Scientist: The target is a phage tail protein from Bacteroidota: MSFLAKLELDGNMYNILECKYNFTQSIDNTGKPQGMPQGGEIFIRIESTGNPDFLDWMLDHNKSKDGRIIFYRRDAMSKLQELQFEKGYCIFFEEHFTSESKEPLQISIRIVAKNFDVNGVSHDKKWR

The starting minibinder is: PSVKERFRELIAELKKLAEDDNYAPVGLYFDDDGRLQPTLYPSSTVPPETVRRMREIIDEKFN

The predicted pose of the binder on its target:
């Protein structure tokens, strides 16, 4: 089964090659959840378009962005799942290139965000 | 030069070193002190002397 995935950011759409996100939750001494789940990091690897916006985003500690990651069903006409984030900050930027000049550059980023929404389930971090 | 210019120059220099198909992912992250740090994760196919030269270039650009 294959899915088409895209990142929507600042009105642009980017093809996602790999996406991982996590949530963490504290547990007490009995192994039972101790509080609300915490939003984690979103890792995204995308096809590069040569657009410098991601590097600019990484370099500016005060720049936050709202965005979403859309997974499409095989037919590419309907969404399978949607992850929305608000006030996301880019904390990691990596360019990946191969020795072969014909291959496109890939960009990997890690995003931390104040709010994550996965198909209507929201997570909100307490930020200091 | 700005950090953005230094990073782009770094990529250009590293691509020259890797013209024989030996590339390495190069990135930036914020450390625990909030300082911007470069990363280099060369593949195992990159010769050790080339990695050393890549490290020297990184030090020059982010010194």
């Amino acid at each position: 089964m294959s899915f088409l995935a895209k990142l929507e950011l600042d009105g642009n759409m980017y093809n996602i090659l790999e996406c991982k996100y996590n949530f963490t939750q504290s547990i007490d001494n009995t192994g039972k959840p101790q509080g609300m789940p915490q939003g984690g990091e979103i890792f995204i690897r995308i096809e590069s378009t040569g657009n410098p916006d991601f590097l600019d985003w990484m370099l500016d500690h005060n720049k936050s962005k709202d965005g979403r990651i859309i997974f499409y069903r095989r037919d590419a006409m309907s969404k399978l799942q949607e992850l929305q984030f608000e006030k996301g900050y880019c904390i990691f930027f990596e360019e990946h290139f191969t020795s072969e000049s014909k291959e496109p550059l890939q960009i990997s980023i890690r995003i931390v965000a104040k709010n994550f929404d996965v198909n209507g389930v929201s997570h909100d971090k307490k930020w200091r | 030069p700005s950090v953005k210019e230094r990073f782009r120059e770094l990529i250009a220099e590293l691509k020259k070193l890797a013209e024989d198909d030996n590339y390495a992912p190069v990135g930036l992250y914020f450390d625990d002190d909030g300082r911007l740090q470069p990363t280099l994760y060369p593949s195992s196919t990159v010769p050790p002397e080339t990695v050393r030269r890549m490290r020297e270039i990184i030090d020059e650009k982010f010194n």

Colleague: All structures here are computed, so every effect on binding is a prediction rather than a measurement.

Scientist: What would you expect K4→I, in the binder's first helix, to do to binding?

Colleague: Probably weaken it. The swap trades a positive charge for a branched hydrocarbon, but neither version has a reliable placement on the target, so contacts cannot explain the result. The start remains the parent sequence, the best so far and the base for the next swap.

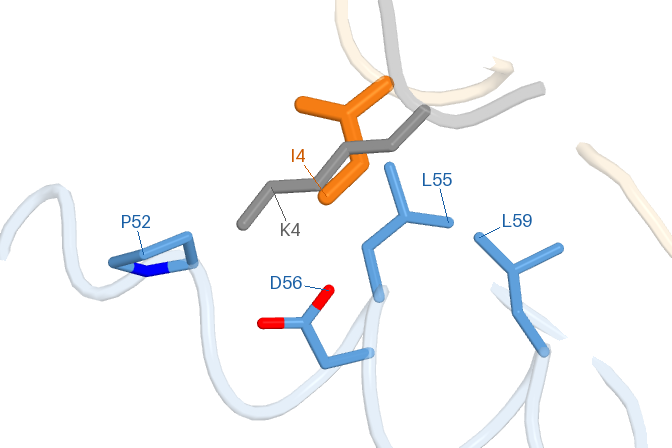
K4→I, with the old side chain gray, the new one orange, and target residues P52, L55, D56 and L59 blue. Only one of the repeated predictions is pictured each time, with dashes for its possible hydrogen bonds; the description keeps to bonds found in a majority of the models.

Scientist: Is L28→M, in the binder's first strand, predicted to enhance affinity over the parent sequence?

Colleague: No, predicted affinity is diminished. Methionine is longer and more flexible than leucine, but with both complexes uncertain, I cannot say what either touches.

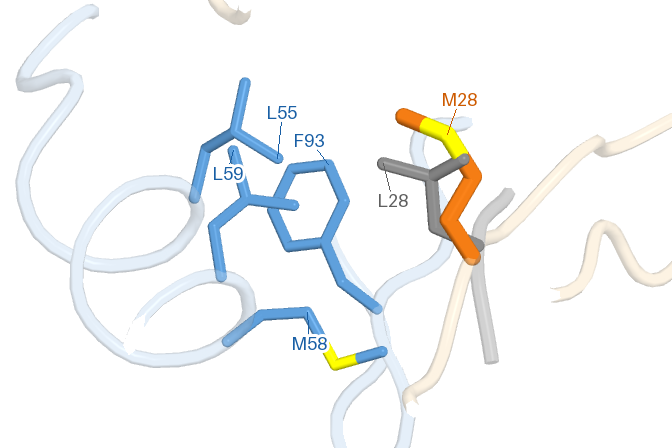
L28→M with target residues L55, M58, L59 and F93.

Scientist: Is I11→H, in the binder's first helix, expected to gain or lose affinity?

Colleague: Likely to lose it. A polar ring replaces a hydrophobic side chain, and how the binder docks remains unresolved.

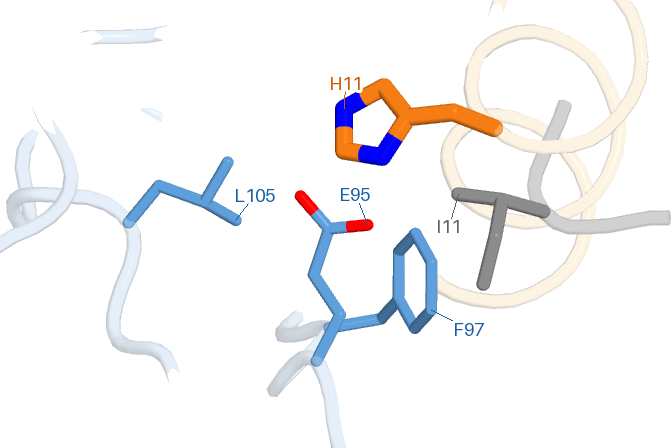
I11→H with target residues E95, F97 and L105.

Scientist: Is F7→V/L28→M, spanning that helix and the first strand, favourable for binding?

Colleague: Unfavourable, by prediction, with no trustworthy contacts before or after. L28→M also fares worse alone, so the loss cannot be pinned on removing the aromatic ring.

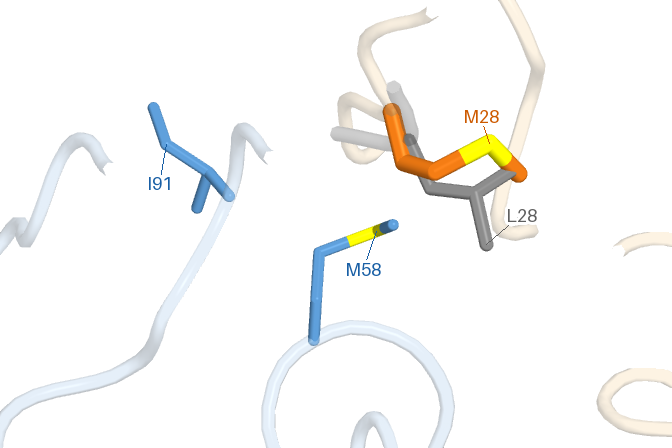
L28→M with target residues M58 and I91, the old binder laid onto the new pose.

Scientist: What should F7→Y, in the binder's first helix, do to predicted binding strength?

Colleague: Probably nothing. Tyrosine keeps the ring and adds a hydroxyl, and neither design settles convincingly on the target. The parent sequence is still the start.

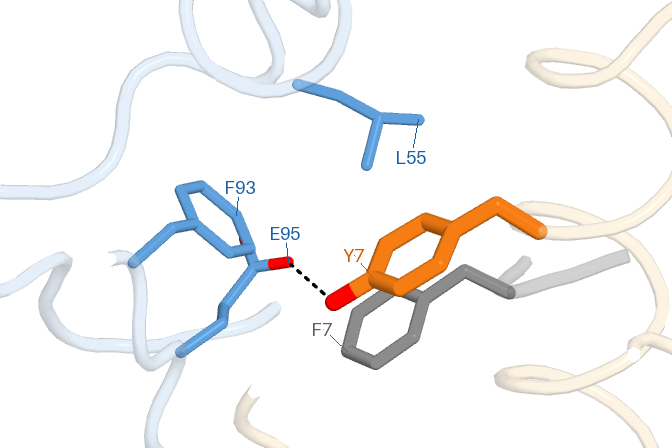
F7→Y with target residues L55, F93 and E95, the old binder laid onto the new pose.

Scientist: Does N22→S, in a binder loop, improve modelled affinity?

Colleague: No, it is expected to fall. Serine is a shorter polar residue than asparagine, but both placements are too doubtful to supply a reason.

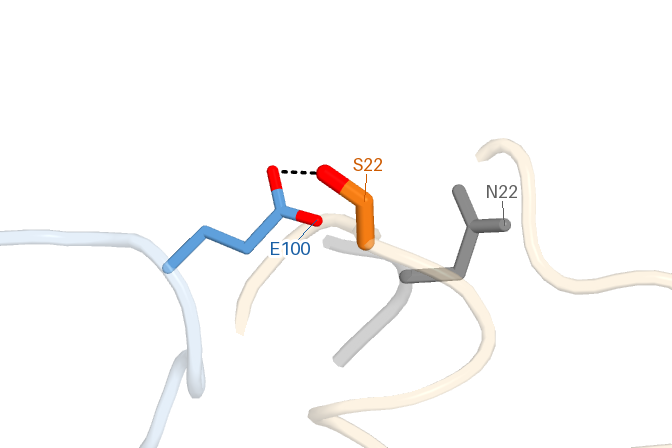
N22→S with target residue E100.

Scientist: Is the binder expected to gain or lose affinity with P25→R, in its first strand?

Colleague: It is likely to gain a great deal. The previously uncertain complex becomes well defined, with binder R25 lying against target E94 and H96 and forming a salt bridge to E94. Charge pairing plausibly helps, as may removing proline, which lacks a backbone NH and suits strands poorly. This design becomes the parent sequence.

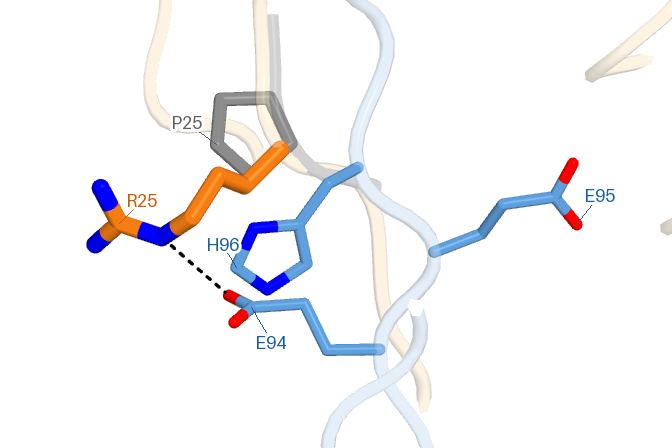
P25→R with target residues E94, E95 and H96.

Scientist: Is F30→S, further along that binder strand, favourable or unfavourable?

Colleague: Predicted to be unfavourable. The phenylalanine rests against target M58, L59 and H61, and serine gives that up. A backbone hydrogen bond to target I91 appears, and binder L36 settles against target M58, but these apparently cannot replace a large ring covering a mostly hydrophobic patch.

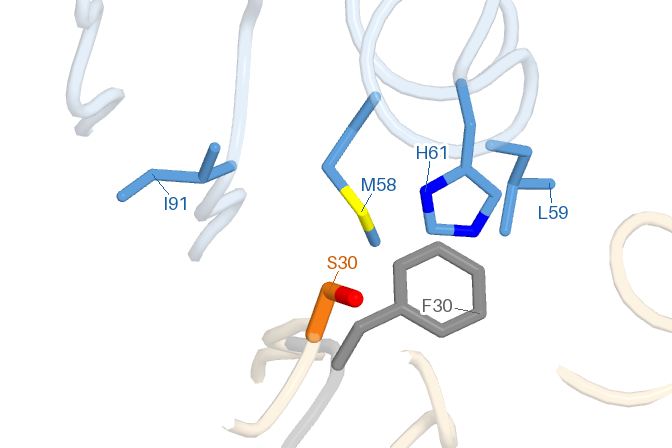
F30→S with target residues M58, L59, H61 and I91.

Scientist: How would you expect I11→T/Y41→V, in the binder's first helix and second strand, to affect binding?

Colleague: Probably hardly at all. Binder I11 sits against target E95 and F97, whereas threonine only grazes E95. Binder position 41 skims target E94 either way. The pair seems tolerated, though the separate effects are unknown, and neither swap is kept.

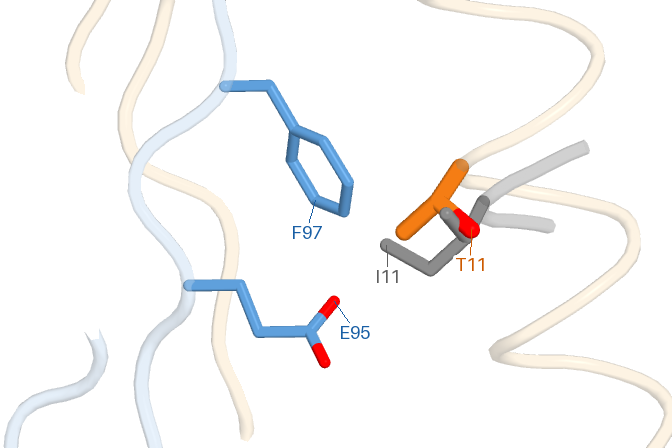
I11→T with target residues E95 and F97.

Scientist: Is the design with L28→D, in the binder's first strand, expected to bind more tightly than the parent sequence?

Colleague: No, predicted binding is far weaker. The leucine contacts target M58 and shares a backbone hydrogen bond with target F93; with aspartate, the binder has no dependable placement. Burying a charge beside hydrophobic residues is probably costly. Methionine's earlier loss suggests that shape matters too.

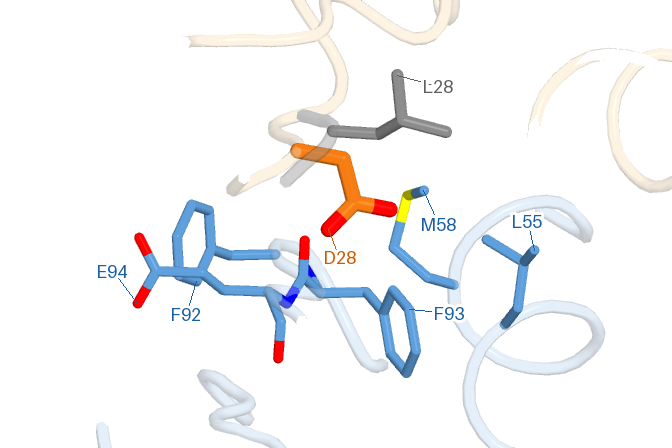
L28→D laid onto the earlier design's pose, with target residues L55, M58, F92, F93 and E94.

Scientist: Assess V3→I/R25→K, in the binder's first helix and first strand: a gain or a loss?

Colleague: Likely neither; predicted affinity holds. Binder position 3 meets target L59 with either residue. Lysine stays against target E94 and H96 without arginine's salt bridge, and binder A18 gains a backbone hydrogen bond to target S99. Keeping the positive charge may suffice, though the paired swap leaves that open. The parent sequence stays.

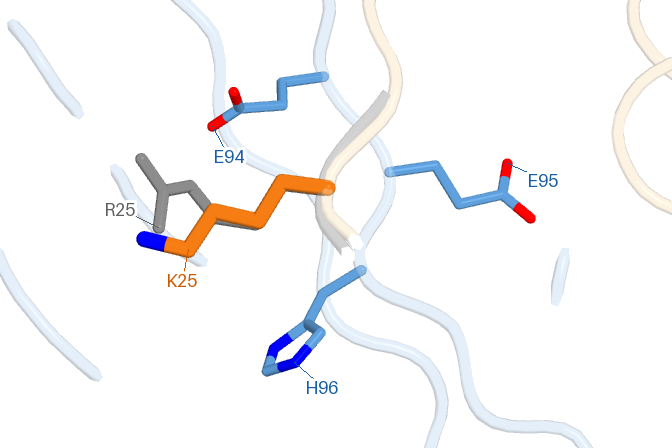
R25→K with target residues E94, E95 and H96.

Scientist: Is I11→R, in the binder's first helix, favourable for binding?

Colleague: Unfavourable, as modelled. Arginine keeps isoleucine's contact with target E95 and adds a salt bridge there, but loses target F97. Binder Y23 also comes against target H96. Threonine loses F97 too, at no evident cost in its paired design, so the trouble may be fitting a bulky polar residue here, which would agree with histidine's result.

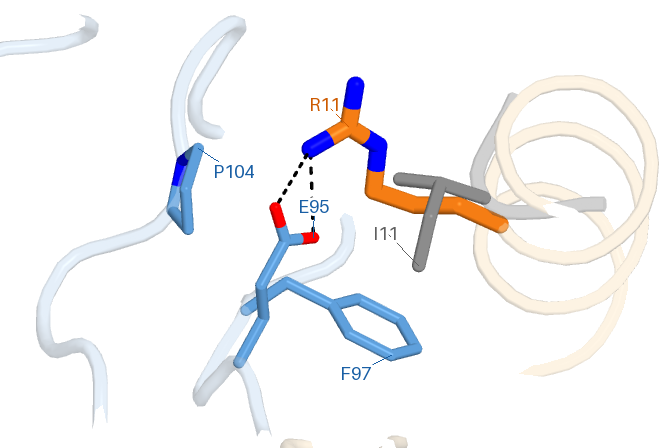
I11→R with target residues E95, F97 and P104.

Scientist: Is the design with N22→D, in the binder loop, predicted to gain or lose affinity?

Colleague: Predicted to gain it. Asparagine has no lasting contact with the target, while aspartate makes a backbone-to-backbone hydrogen bond with target S99. The side chain may therefore act indirectly, favouring a loop shape that asparagine and serine do not. N22→D joins P25→R in the parent sequence.

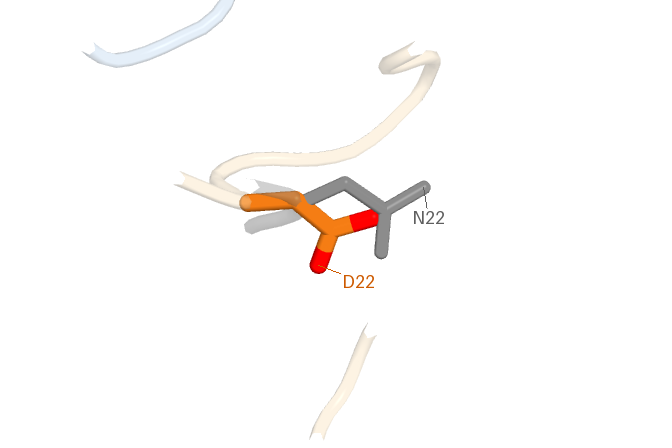
N22→D, with no target residue near enough to be drawn.

Scientist: Would you call T39→R, in the binder's second strand, favourable or unfavourable?

Colleague: Unfavourable, in the prediction. Threonine lightly brushes target F92 and E94, while arginine finds no stable partner, although binder I11 gains contact with target E95. Such faint contacts explain little; losing threonine's preference for strands may contribute.

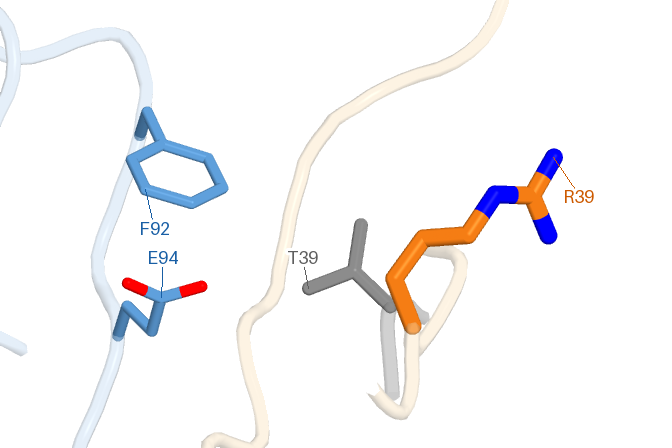
T39→R with target residues F92 and E94.

Scientist: What do you expect from L36→I, in the same binder strand?

Colleague: Weaker predicted binding. Leucine just reaches target M58 and L59, while isoleucine sits more firmly against M58. The contacts do not account for the loss, and the swap is dropped.

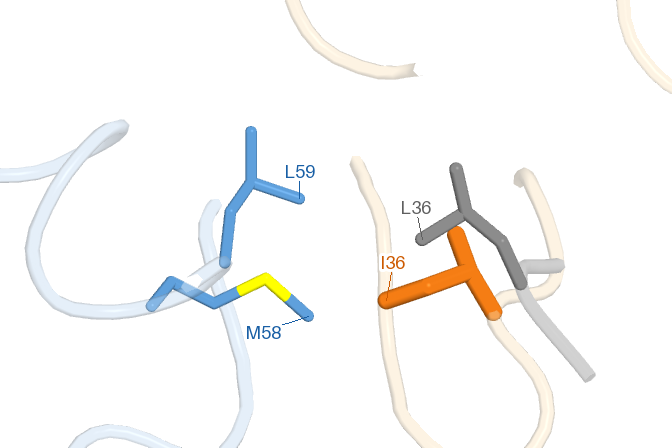
L36→I with target residues M58 and L59.

Scientist: Is A18→L/D20→P, in the binder loop, expected to enhance affinity over the parent sequence?

Colleague: Yes, computed affinity is enhanced. Alanine contacts only target S99, whereas leucine extends across F97, T98 and S99. Proline gives up aspartate's backbone hydrogen bond to target S99 and merely grazes S99 and E100, and binder Y23 loses contact with target T98. Broader packing or a stiffer loop could outweigh those losses, but neither swap can take the credit alone. Both are carried forward.

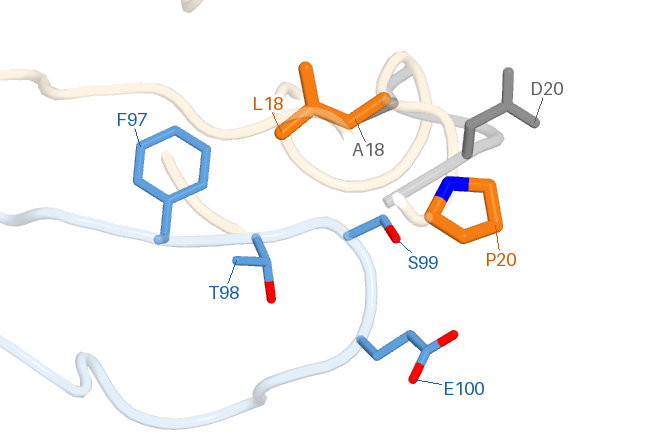
A18→L/D20→P with target residues F97, T98, S99 and E100.

Scientist: Is P20→H, in that loop, predicted to gain or lose affinity?

Colleague: Likely neither. Histidine, like proline, only skims target S99 and E100, which suggests that proline's rigidity is not essential here. The parent sequence keeps proline.

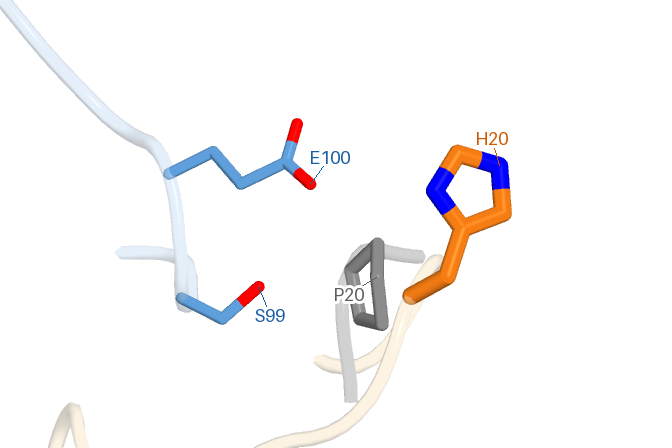
P20→H with target residues S99 and E100.

Scientist: Is R25→I, in the binder's first strand, favourable or unfavourable?

Colleague: Expected to be unfavourable. Isoleucine still lies against target E94 and H96, but the salt bridge is gone. Lysine holds up without that bridge in its paired design, so a long, positive side chain near the target's glutamate may be what matters.

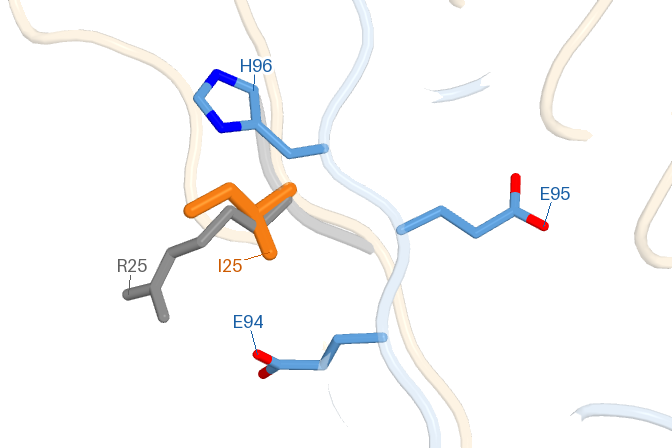
R25→I with target residues E94, E95 and H96.

Scientist: What would you expect G27→I, in the same strand, to do to binding?

Colleague: Probably weaken it. Glycine makes only glancing contact with target F92, F93 and E94, while isoleucine presses against F92 and E94. Binder K15 gains contact with target S99 and E100, and binder Y23 with target H96, but binder Y29 loses target F92. The added bulk may shift how the strand sits, and glycine stays.

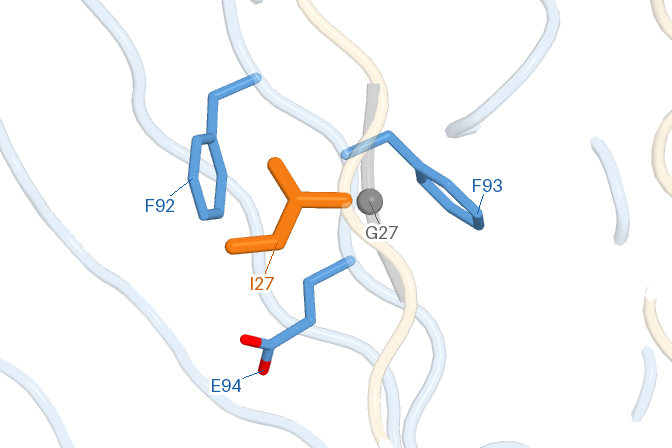
G27→I with target residues F92, F93 and E94.

Scientist: Which design ranks best overall?

Colleague: The one carrying A18→L/D20→P/N22→D/P25→R, which has a confidently modelled interface and is predicted to bind far better than the start: PSVKERFRELIAELKKLLEPDDYARVGLYFDDDGRLQPTLYPSSTVPPETVRRMREIIDEKFN

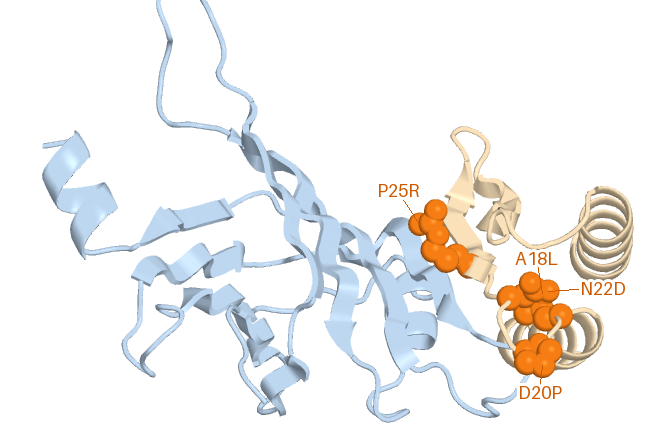
The whole final complex, with the target pale blue, the binder pale orange, and side chains that differ from the start as orange spheres.

Scientist: What does this target want from a binder?

Colleague: The predictions favour a strand paired with the target's own, with backbone hydrogen bonds from binder A24, V26 and L28 to target F97, E95 and F93, respectively. Along that binder strand, they prefer a long, positive residue at 25 facing target E94, glycine at 27, leucine at 28 against target M58, and a large hydrophobic ring at 30 over target M58, L59 and H61. Binder Y29 rests on target F92.

The binder's first helix extends the modelled interface: V3 meets target L59, K4 forms a salt bridge with target D56, F7 covers target L55, F93 and E95, and I11, L14 and K15 gather around target F97. In the binder loop, L18 spans target F97 to S99, and E19 makes a backbone hydrogen bond to target S99. Aspartate is favoured at binder position 22, although its own hydrogen bond is not among the final contacts.

On the binder, the predictions argue against proline or isoleucine at 25, bulk at 27, a negative charge or methionine at 28, a small polar residue at 30, large polar residues at 11, isoleucine at 36 and arginine at 39. An extra contact, even a salt bridge, does not by itself mean better predicted binding.